# Nanobody design review: a VOC domain-containing protein from Cystobacter

Target sequence: MGYAAEIPRRNWFAYFELLSERASSHPLRLEVEDGGGASWRMEQALPLVGIDVESREQGTLEVTVGTLRREFTHHINDPEHVHLLMDDEGNIQCIRIEDRDGVRSLLYFEGEEPVPAWFHADAPGADEAASWT

Starting nanobody, numbered sequentially along the chain: QVQLVESGGGSVQAGGSLRLSCAASGVSGRIPKAGWFRQAPGKQREFVAAIIVIIDVAYYADSVKGRFTITRDNAKNTMYLQMDSLKPEDTAVYYCNAYIQSPSGEVYKYWGQGTQVTVSS

Computed backbone of the complex, before any changes:
């Protein structure tokens, strides 16, 4: 059983910045379902490199996967809706991004280590905790 | 010591409303996620609703969408579940839970004691 939550547009940049950092190298499989009946899908998951939000003009969302020698970037123009699809524990199963034309890009999180949708900041050192005592 | 305390449970006729509260005390860190679960007699505990704080997003089990609303009051460290259009199948003990991050980054899961909701036909 899965659960869906829509991420408000104002939070896309910050969320994907954190997710890209937290889920770096997590195996990600892309699929595209367009309104013309055609679909495209990756045969094999590739390590996540980053999910980037370009907010200047019309807005684009870019999903980059791959290794040091080979990267693939999927571009989503005019994204309108981003949904987190989660399991009962709030771990991400899939991110669904729908553009203005109704084309859906599906980002499946296929790694063995779950990625919580509600991640917390890493504790990279003691400095952050001590600064507020 | 961190404690979660539910309140607002009670008995109501079908079609009625209740508002549950979950007050958090002893919290010295962030609360990245909080939510509600419920358990009817003889059944497993099931998810009801949750808030993911970093993106300010609430999500719900299909059985309660459109009828229940989860909200937060950060100033009071209190979470609410507004339950409208209640049905007899909503009868259960309702538990709040939260994941709470310490200043050093450890995350612990906490549960409240539960509050009974009874919906009669």
């Amino acid at each position: 059983m899965g659960y869906a939550a829509e991420i408000p547009r104002r939070n896309w940049f910050a969320y994907f910045e954190l997710l890209s950092e937290r889920a770096s190298s997590h195996p990600l499989r892309l699929e595209v379902e367009d309104g013309g009946g055609a679909s495209w899908r990756m045969e094999q998951a590739l390590p996540l490199v980053g999910i980037d939000v370009e907010s200047r003009e019309q807005g684009t969302l870019e999903v980059t996967v791959g290794t040091l020698r080979r990267e693939f970037t999927h571009h989503i123009n005019d994204p309108e809706h981003v949904h987190l699809l989660m399991d009962d524990e709030g771990n991400i199963q899939c991110i669904r991004i729908e553009d203005r034309d109704g084309v859906r890009s599906l980002l499946y999180f296929e790694g063995e280590e779950p990625v919580p949708a509600w991640f917390h900041a890493d504790a990279p050192g003691a400095d952050e905790a001590a600064s507020w005592t | 010591q961190v404690q979660l305390v539910e309140s607002g449970g009670g008995s109501v006729q079908a079609g009625g409303s209740l508002r549950l509260s979950c007050a958090a005390s002893g919290v010295s860190g962030r609360i990245p996620k909080a939510g509600w679960f419920r358990q009817a007699p003889g059944k497993q505990r099931e998810f009801v609703a949750a808030i993911i704080v970093i993106i300010d997003v609430a999500y719900y089990a299909d059985s309660v969408k459109g009828r229940f609303t989860i909200t937060r009051d950060n100033a009071k460290n209190t979470m609410y579940l507004q339950m409208d259009s209640l049905k007899p199948e909503d009868t259960a003990v309702y538990y709040c839970n939260a994941y709470i991050q310490s200043p050093s980054g450890e995350v612990y899961k906490y549960w409240g004691q539960g509050t009974q909701v009874t919906v009669s036909s």

All structures and outcomes here are computational predictions, and none was measured in a laboratory.

## 1. Ile55→Thr and Ser104→His

Together, Ile55→Thr and Ser104→His in the nanobody were predicted to be deleterious. In CDR2, Ile55 had rested against target Ile7 and Tyr15, while Ser104 in CDR3 only grazed target Ala123. The variant could not be placed reliably. Threonine may have offered too little hydrophobic surface, but the substitutions were not tested separately.

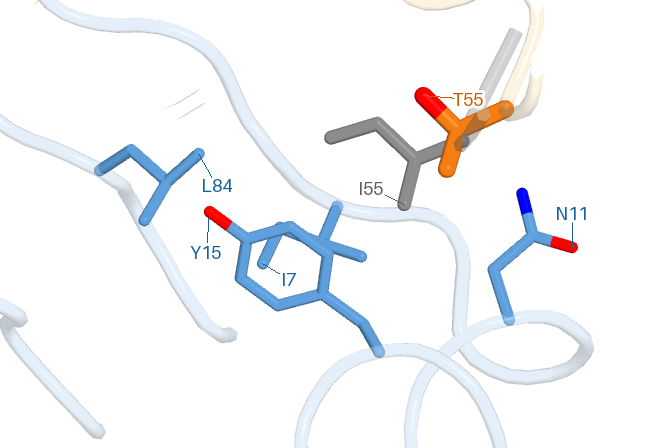
Ile55→Thr on the earlier pose, with the old side chain gray, the new one orange, and target Ile7, Asn11 and Tyr15 blue. The close-ups each come from a single predicted structure, whose polar contacts are dashed; the text follows the consensus of the predictions, so the two can differ.

## 2. Tyr59→Phe, Tyr99→Ser and Pro103→Trp

Tyr59→Phe, Tyr99→Ser and Pro103→Trp were predicted to be deleterious relative to the start. CDR2 Tyr59 had covered target Tyr3, Ala5 and Met86, and CDR3 Tyr99 had met target Trp118; binder Pro103 had no stable partner. No dependable pose emerged, so losing the ring at position 99 was only one possible cause.

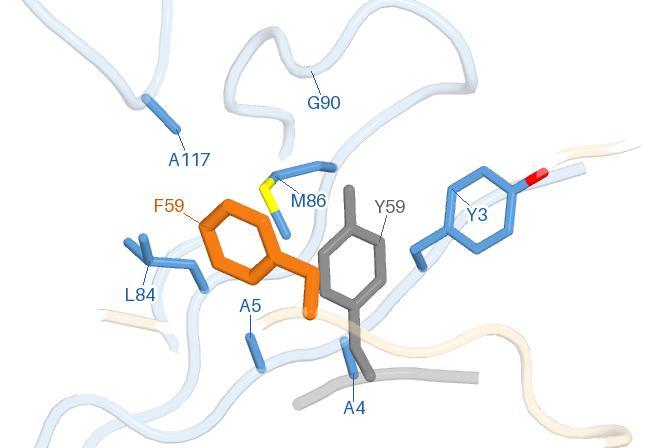
Tyr59→Phe beside target Tyr3, Ala5 and Met86.

## 3. Lys33→Arg and Gln101→Glu

Lys33→Arg in CDR1 with Gln101→Glu in CDR3 was predicted to be strongly beneficial, and both were carried forward. Lysine had hydrogen-bonded to the backbone of target Glu89; arginine bonded to that of target Asp88 and lay against target Glu89 and Trp118. Framework Phe37 and Phe47 also gained contact with target Asp88, while binder residue 101 stayed against target His120. Arginine's broad, flat end may have suited this acidic loop and the nearby ring.

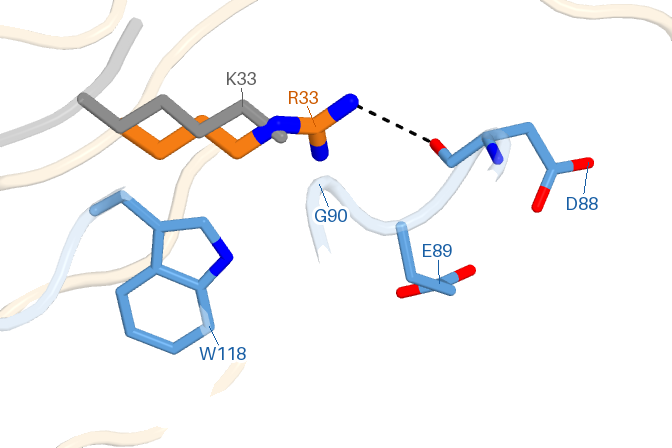
Lys33→Arg beside target Asp88, Glu89 and Trp118.

## 4. Ile55→Asp and Lys109→Gly

Against the best design so far, Ile55→Asp with Lys109→Gly was predicted to be strongly deleterious. Binder Ile55 had touched target Ile7, Asn11 and Tyr15, and CDR3 Lys109 had formed a salt bridge with target Glu89. The new pose was uncertain, but putting a charge on a largely hydrophobic patch and removing the bridge were both plausible costs.

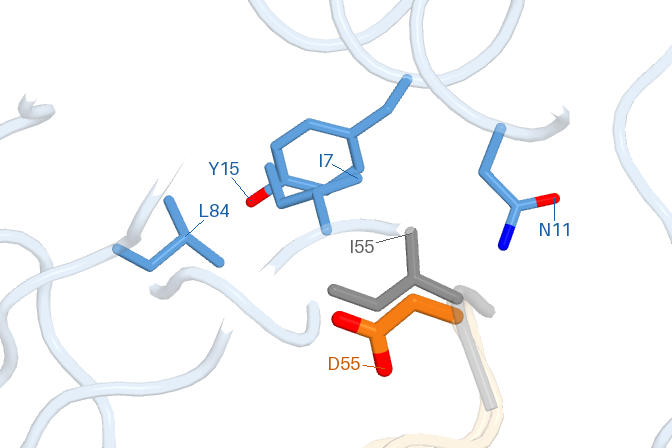
Ile55→Asp on the earlier pose, near target Ile7, Asn11 and Tyr15.

## 5. Ala34→Pro, Tyr99→His and Gly105→Asp

The combination of Ala34→Pro, Tyr99→His and Gly105→Asp was predicted to be beneficial and became the best design so far. In a shifted pose, binder His99 hydrogen-bonded to the backbone of target Glu89 and stayed against target Trp118, while CDR1 residue 34 left target Trp132. Binder Asp105 and Glu101 formed salt bridges with target Arg22, as did binder Arg30 with target Asp122. These pairings may have outweighed the lost backbone hydrogen bond from binder Ile55 to target Asn11.

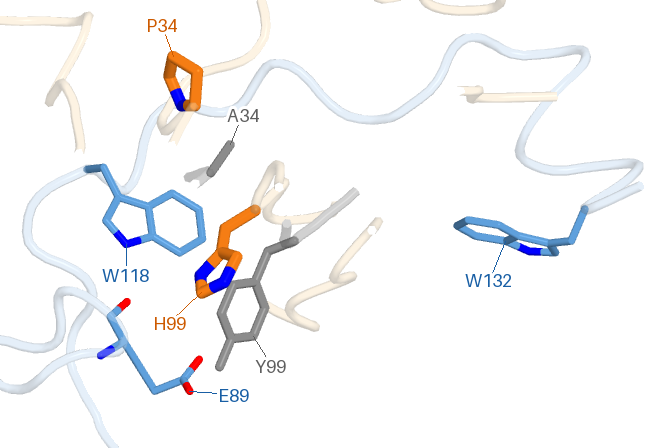
Tyr99→His and Ala34→Pro with target Glu89, Trp118 and Trp132.

## 6. Gly29→Leu, Pro32→Asp and Tyr110→Leu

Adding Gly29→Leu, Pro32→Asp and Tyr110→Leu was predicted to be deleterious. Of these positions, only CDR1 residue 32 steadily touched the target, where aspartate reached His120 as well as Trp118. The pose moved, and binder Arg30 lost its salt bridge to target Asp122. A carboxylate may have been a poor partner for the target's tryptophan.

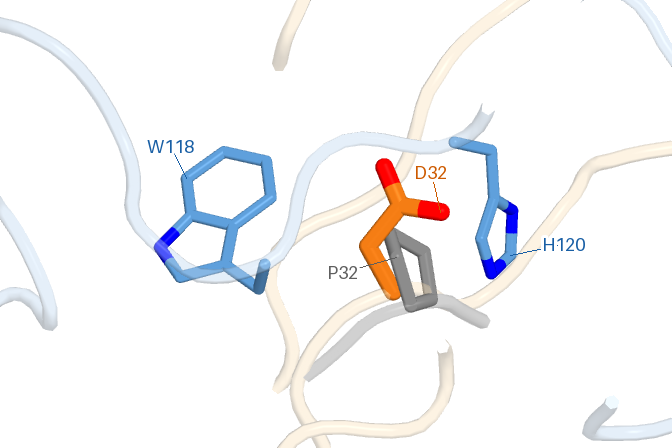
Pro32→Asp near target Trp118 and His120, with the old binder laid onto the new pose.

## 7. Tyr59→Arg and Asp105→Glu

Tyr59→Arg and Asp105→Glu were predicted to be strongly deleterious, and the complex could not be modelled with confidence. Arginine replaced the ring facing target Tyr3, Ala5 and Met86 with a flexible, charged side chain. That seemed a likelier cost than lengthening the binder's acidic partner for target Arg22, although neither was isolated.

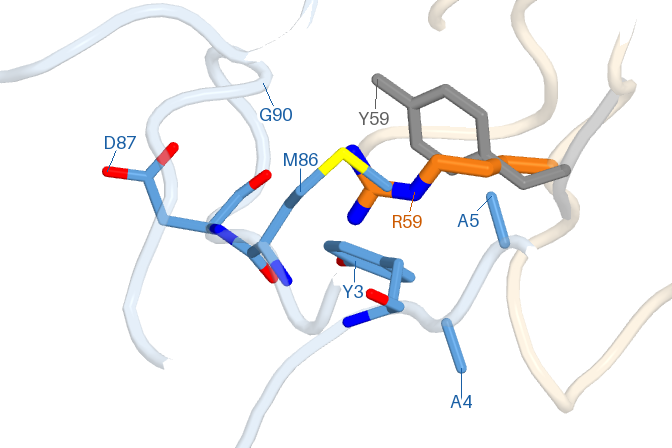
Tyr59→Arg on the earlier pose, near target Tyr3, Ala5 and Met86.

## 8. Ile52→Trp and Tyr110→Ile

A strongly deleterious effect was predicted when Ile52→Trp was paired with Tyr110→Ile. CDR2 Ile52 had fitted among target Met86, Ala117 and Trp118, whereas binder Tyr110 had no lasting contact. Tryptophan was perhaps too bulky for that space, though no reliable pose was available to show it.

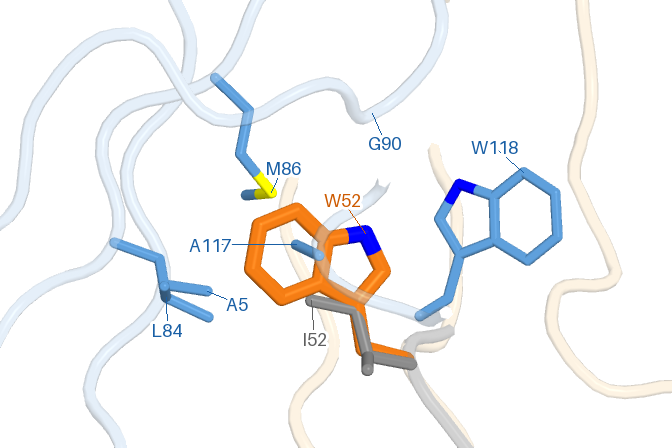
Ile52→Trp on the earlier pose, near target Met86, Ala117 and Trp118.

## 9. Arg33→Lys and Tyr110→Lys

The reversion Arg33→Lys, with Tyr110→Lys, was predicted to be strongly deleterious. Binder Lys33 still met target Trp118, but the pose shifted. Despite some gains elsewhere, binder His99 lost target Glu89, and binder Glu101 lost its salt bridge to target Arg22. Since residue 110 still had no steady target contact, this result and design 3 suggested that position 33 preferred arginine for more than its charge.

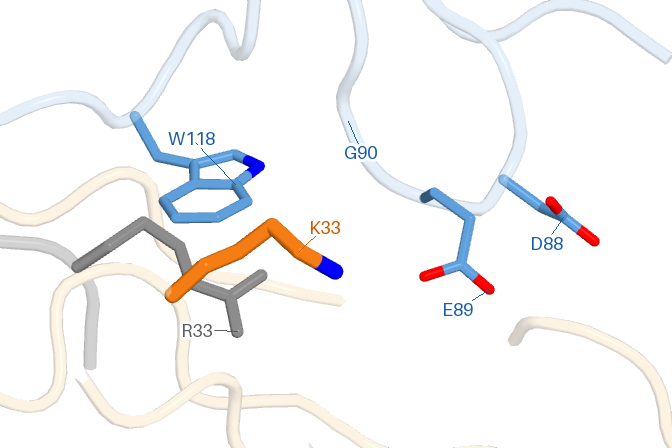
Arg33→Lys beside target Glu89, Gly90 and Trp118.

## 10. Pro32→Leu and His99→Tyr

Pro32→Leu and the reversion His99→Tyr were predicted to be beneficial, and both were kept. Binder Leu32 spanned target Trp118 and His120, Tyr99 hydrogen-bonded to target Glu89, and binder Arg33 gained a hydrogen bond to that glutamate's backbone. Binder Glu101 and Asp105 no longer paired with target Arg22, so those bridges appeared dispensable. Leucine may have covered the target's rings better than proline, but its share of the gain was unknown.

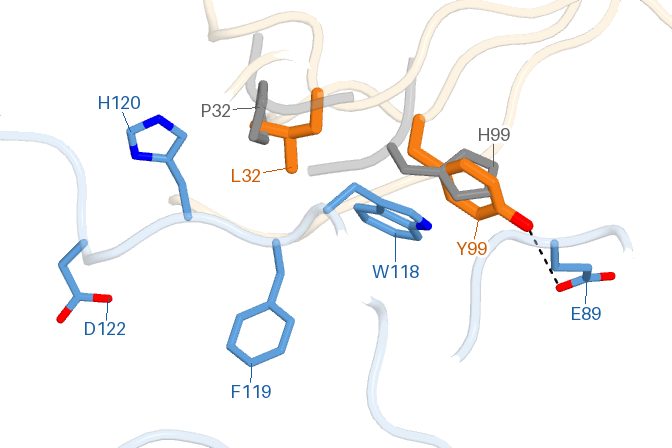
Pro32→Leu and His99→Tyr with target Glu89, Trp118 and His120.

## 11. Ile52→Leu, Ile55→Tyr and Val107→Thr

Made on design 10, Ile52→Leu, Ile55→Tyr and Val107→Thr were predicted to be strongly deleterious. Binder Leu52 kept the same partners, and CDR3 Thr107 still touched target Trp118. However, the pose moved, binder residue 55 lost target Asn11, and binder Ile54 lost target Tyr15. Altered side-chain shapes may have unseated CDR2, and threonine added polarity beside the target's tryptophan.

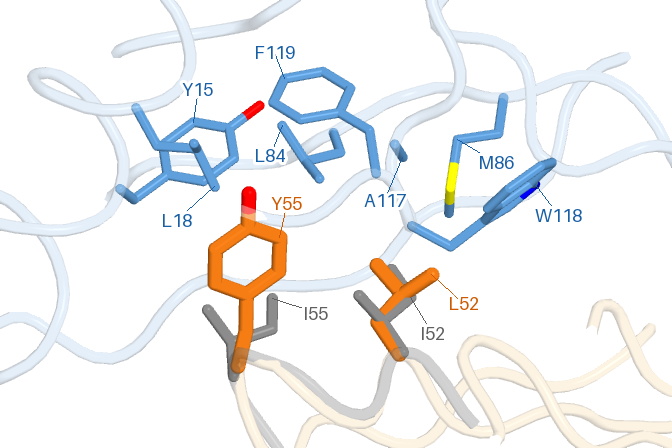
Ile52→Leu and Ile55→Tyr with target Tyr15, Met86 and Trp118.

## 12. Leu32→His, Tyr59→Gln and Asp105→Gly

For Leu32→His, Tyr59→Gln and Asp105→Gly, the predicted effect was strongly deleterious. Binder His32 added contact with target Phe119 and a hydrogen bond to the backbone of target Trp118. Meanwhile, binder Gln59 missed target Ala5, and binder Tyr99 lost its hydrogen bond to target Glu89; residue 105 remained unengaged. The gains perhaps could not replace the hydrophobic surface given up.

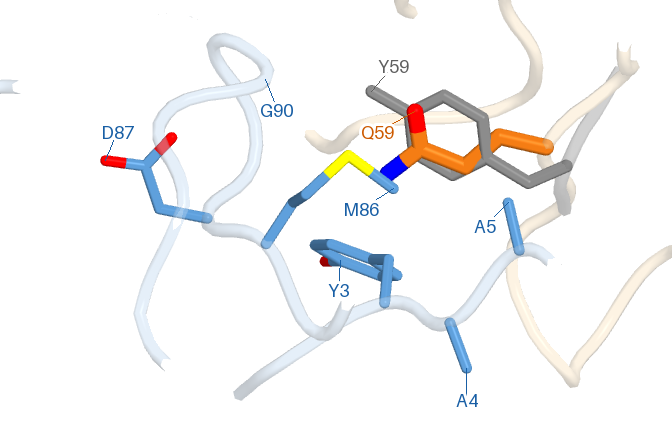
Tyr59→Gln beside target Tyr3, Ala5 and Met86.

## 13. Ile52→Pro, Val57→Tyr and Asp105→Glu

Ile52→Pro, Val57→Tyr and Asp105→Glu were predicted to be strongly deleterious, leaving the nanobody without a trustworthy placement. Proline may have distorted CDR2 where it met target Met86, Ala117 and Trp118. Tyrosine may also have crowded target Ala5 and Pro8, the partners of binder Val57.

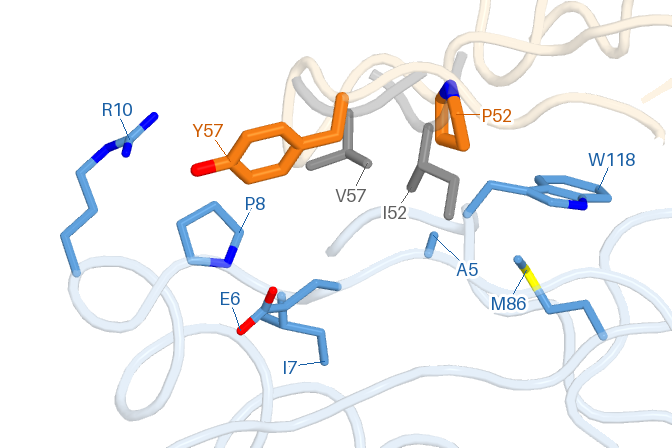
Val57→Tyr and Ile52→Pro on the earlier pose, near target Ala5, Pro8, Met86 and Trp118.

## 14. Leu32→Met, Arg33→Val and Tyr99→Leu

Combining Leu32→Met, Arg33→Val and Tyr99→Leu was predicted to be strongly deleterious. Each replaced residue had touched target Trp118, and binder Arg33 and Tyr99 had hydrogen-bonded to target Glu89. Valine and leucine side chains cannot make such bonds, which may explain why no clear pose was found.

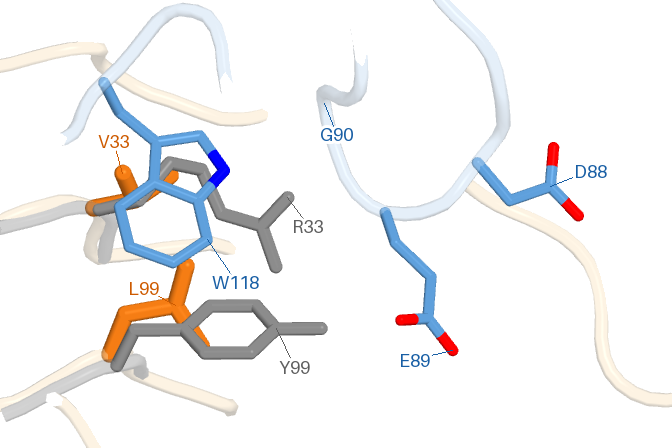
Arg33→Val and Tyr99→Leu on the earlier pose, near target Glu89 and Trp118.

## 15. Val57→Leu, Tyr99→Met and Asp105→Leu

Val57→Leu, Tyr99→Met and Asp105→Leu were together predicted to be strongly deleterious. Binder Leu57 kept target Ala5 but traded target Pro8 for Glu6 and Ile7, while binder Leu105 merely brushed target Asp122. Binder Met99 stayed against target Trp118 without the hydrogen bond to target Glu89, a plausible part of the loss.

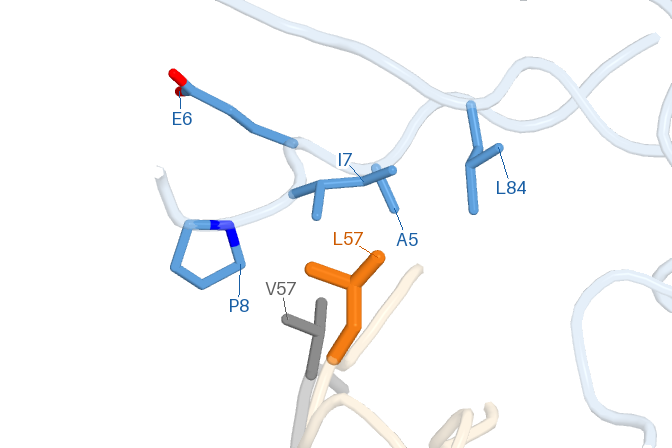
Val57→Leu beside target Ala5, Glu6, Ile7 and Pro8.

## 16. Ile55→Trp, Tyr59→Glu and Val107→Ile

With Ile55→Trp, Tyr59→Glu and Val107→Ile, the change was predicted to be strongly deleterious, and the pose was unresolved. Extra bulk near target Ile7 and Tyr15, charge against target Tyr3 and Met86, or a larger neighbour for target Trp118 could each have contributed.

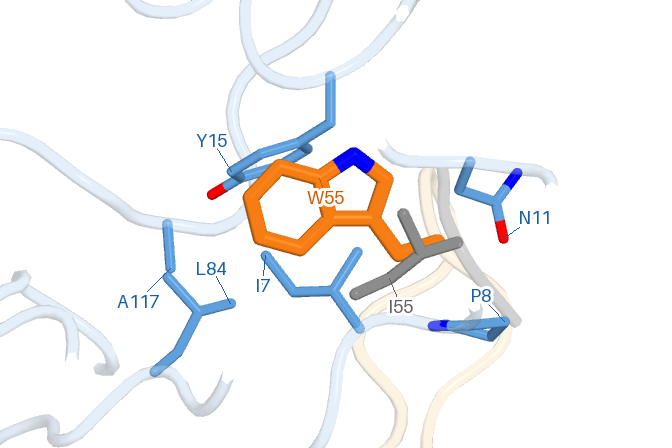
Ile55→Trp on the earlier pose, near target Ile7, Asn11 and Tyr15.

## The best design and what the predictions favor

Design 10 was the best overall. Its substitutions, Pro32→Leu, Lys33→Arg, Ala34→Pro, Gln101→Glu and Gly105→Asp, were together predicted to be strongly beneficial relative to the start, and its interface was modelled with confidence.

Final sequence: QVQLVESGGGSVQAGGSLRLSCAASGVSGRILRPGWFRQAPGKQREFVAAIIVIIDVAYYADSVKGRFTITRDNAKNTMYLQMDSLKPEDTAVYYCNAYIESPSDEVYKYWGQGTQVTVSS

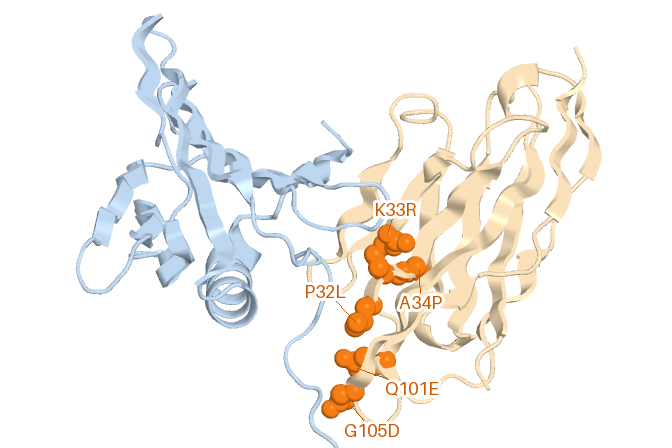
The final complex, with the target pale blue, the binder pale orange and side chains that differ from the start as orange spheres.

The predictions favor surrounding target Trp118 with binder Leu32, Arg33, Ile52, Tyr99 and Val107, while giving target Glu89 polar partners: arginine at 33, a hydrogen-bonding ring at 99 (tyrosine or histidine) and lysine at 109. In CDR2, they favor branched hydrophobic side chains at Ile52, Ile54, Ile55 and Val57, with Tyr59 over target Tyr3, Ala5 and Met86.

Because substitutions always came in groups, these preferences remain inferences. The predictions argue against extra bulk or altered shape at binder positions 52, 55 and 57, charged or more polar replacements at 32, 55 and 59, and side chains unable to hydrogen-bond at 33 and 99.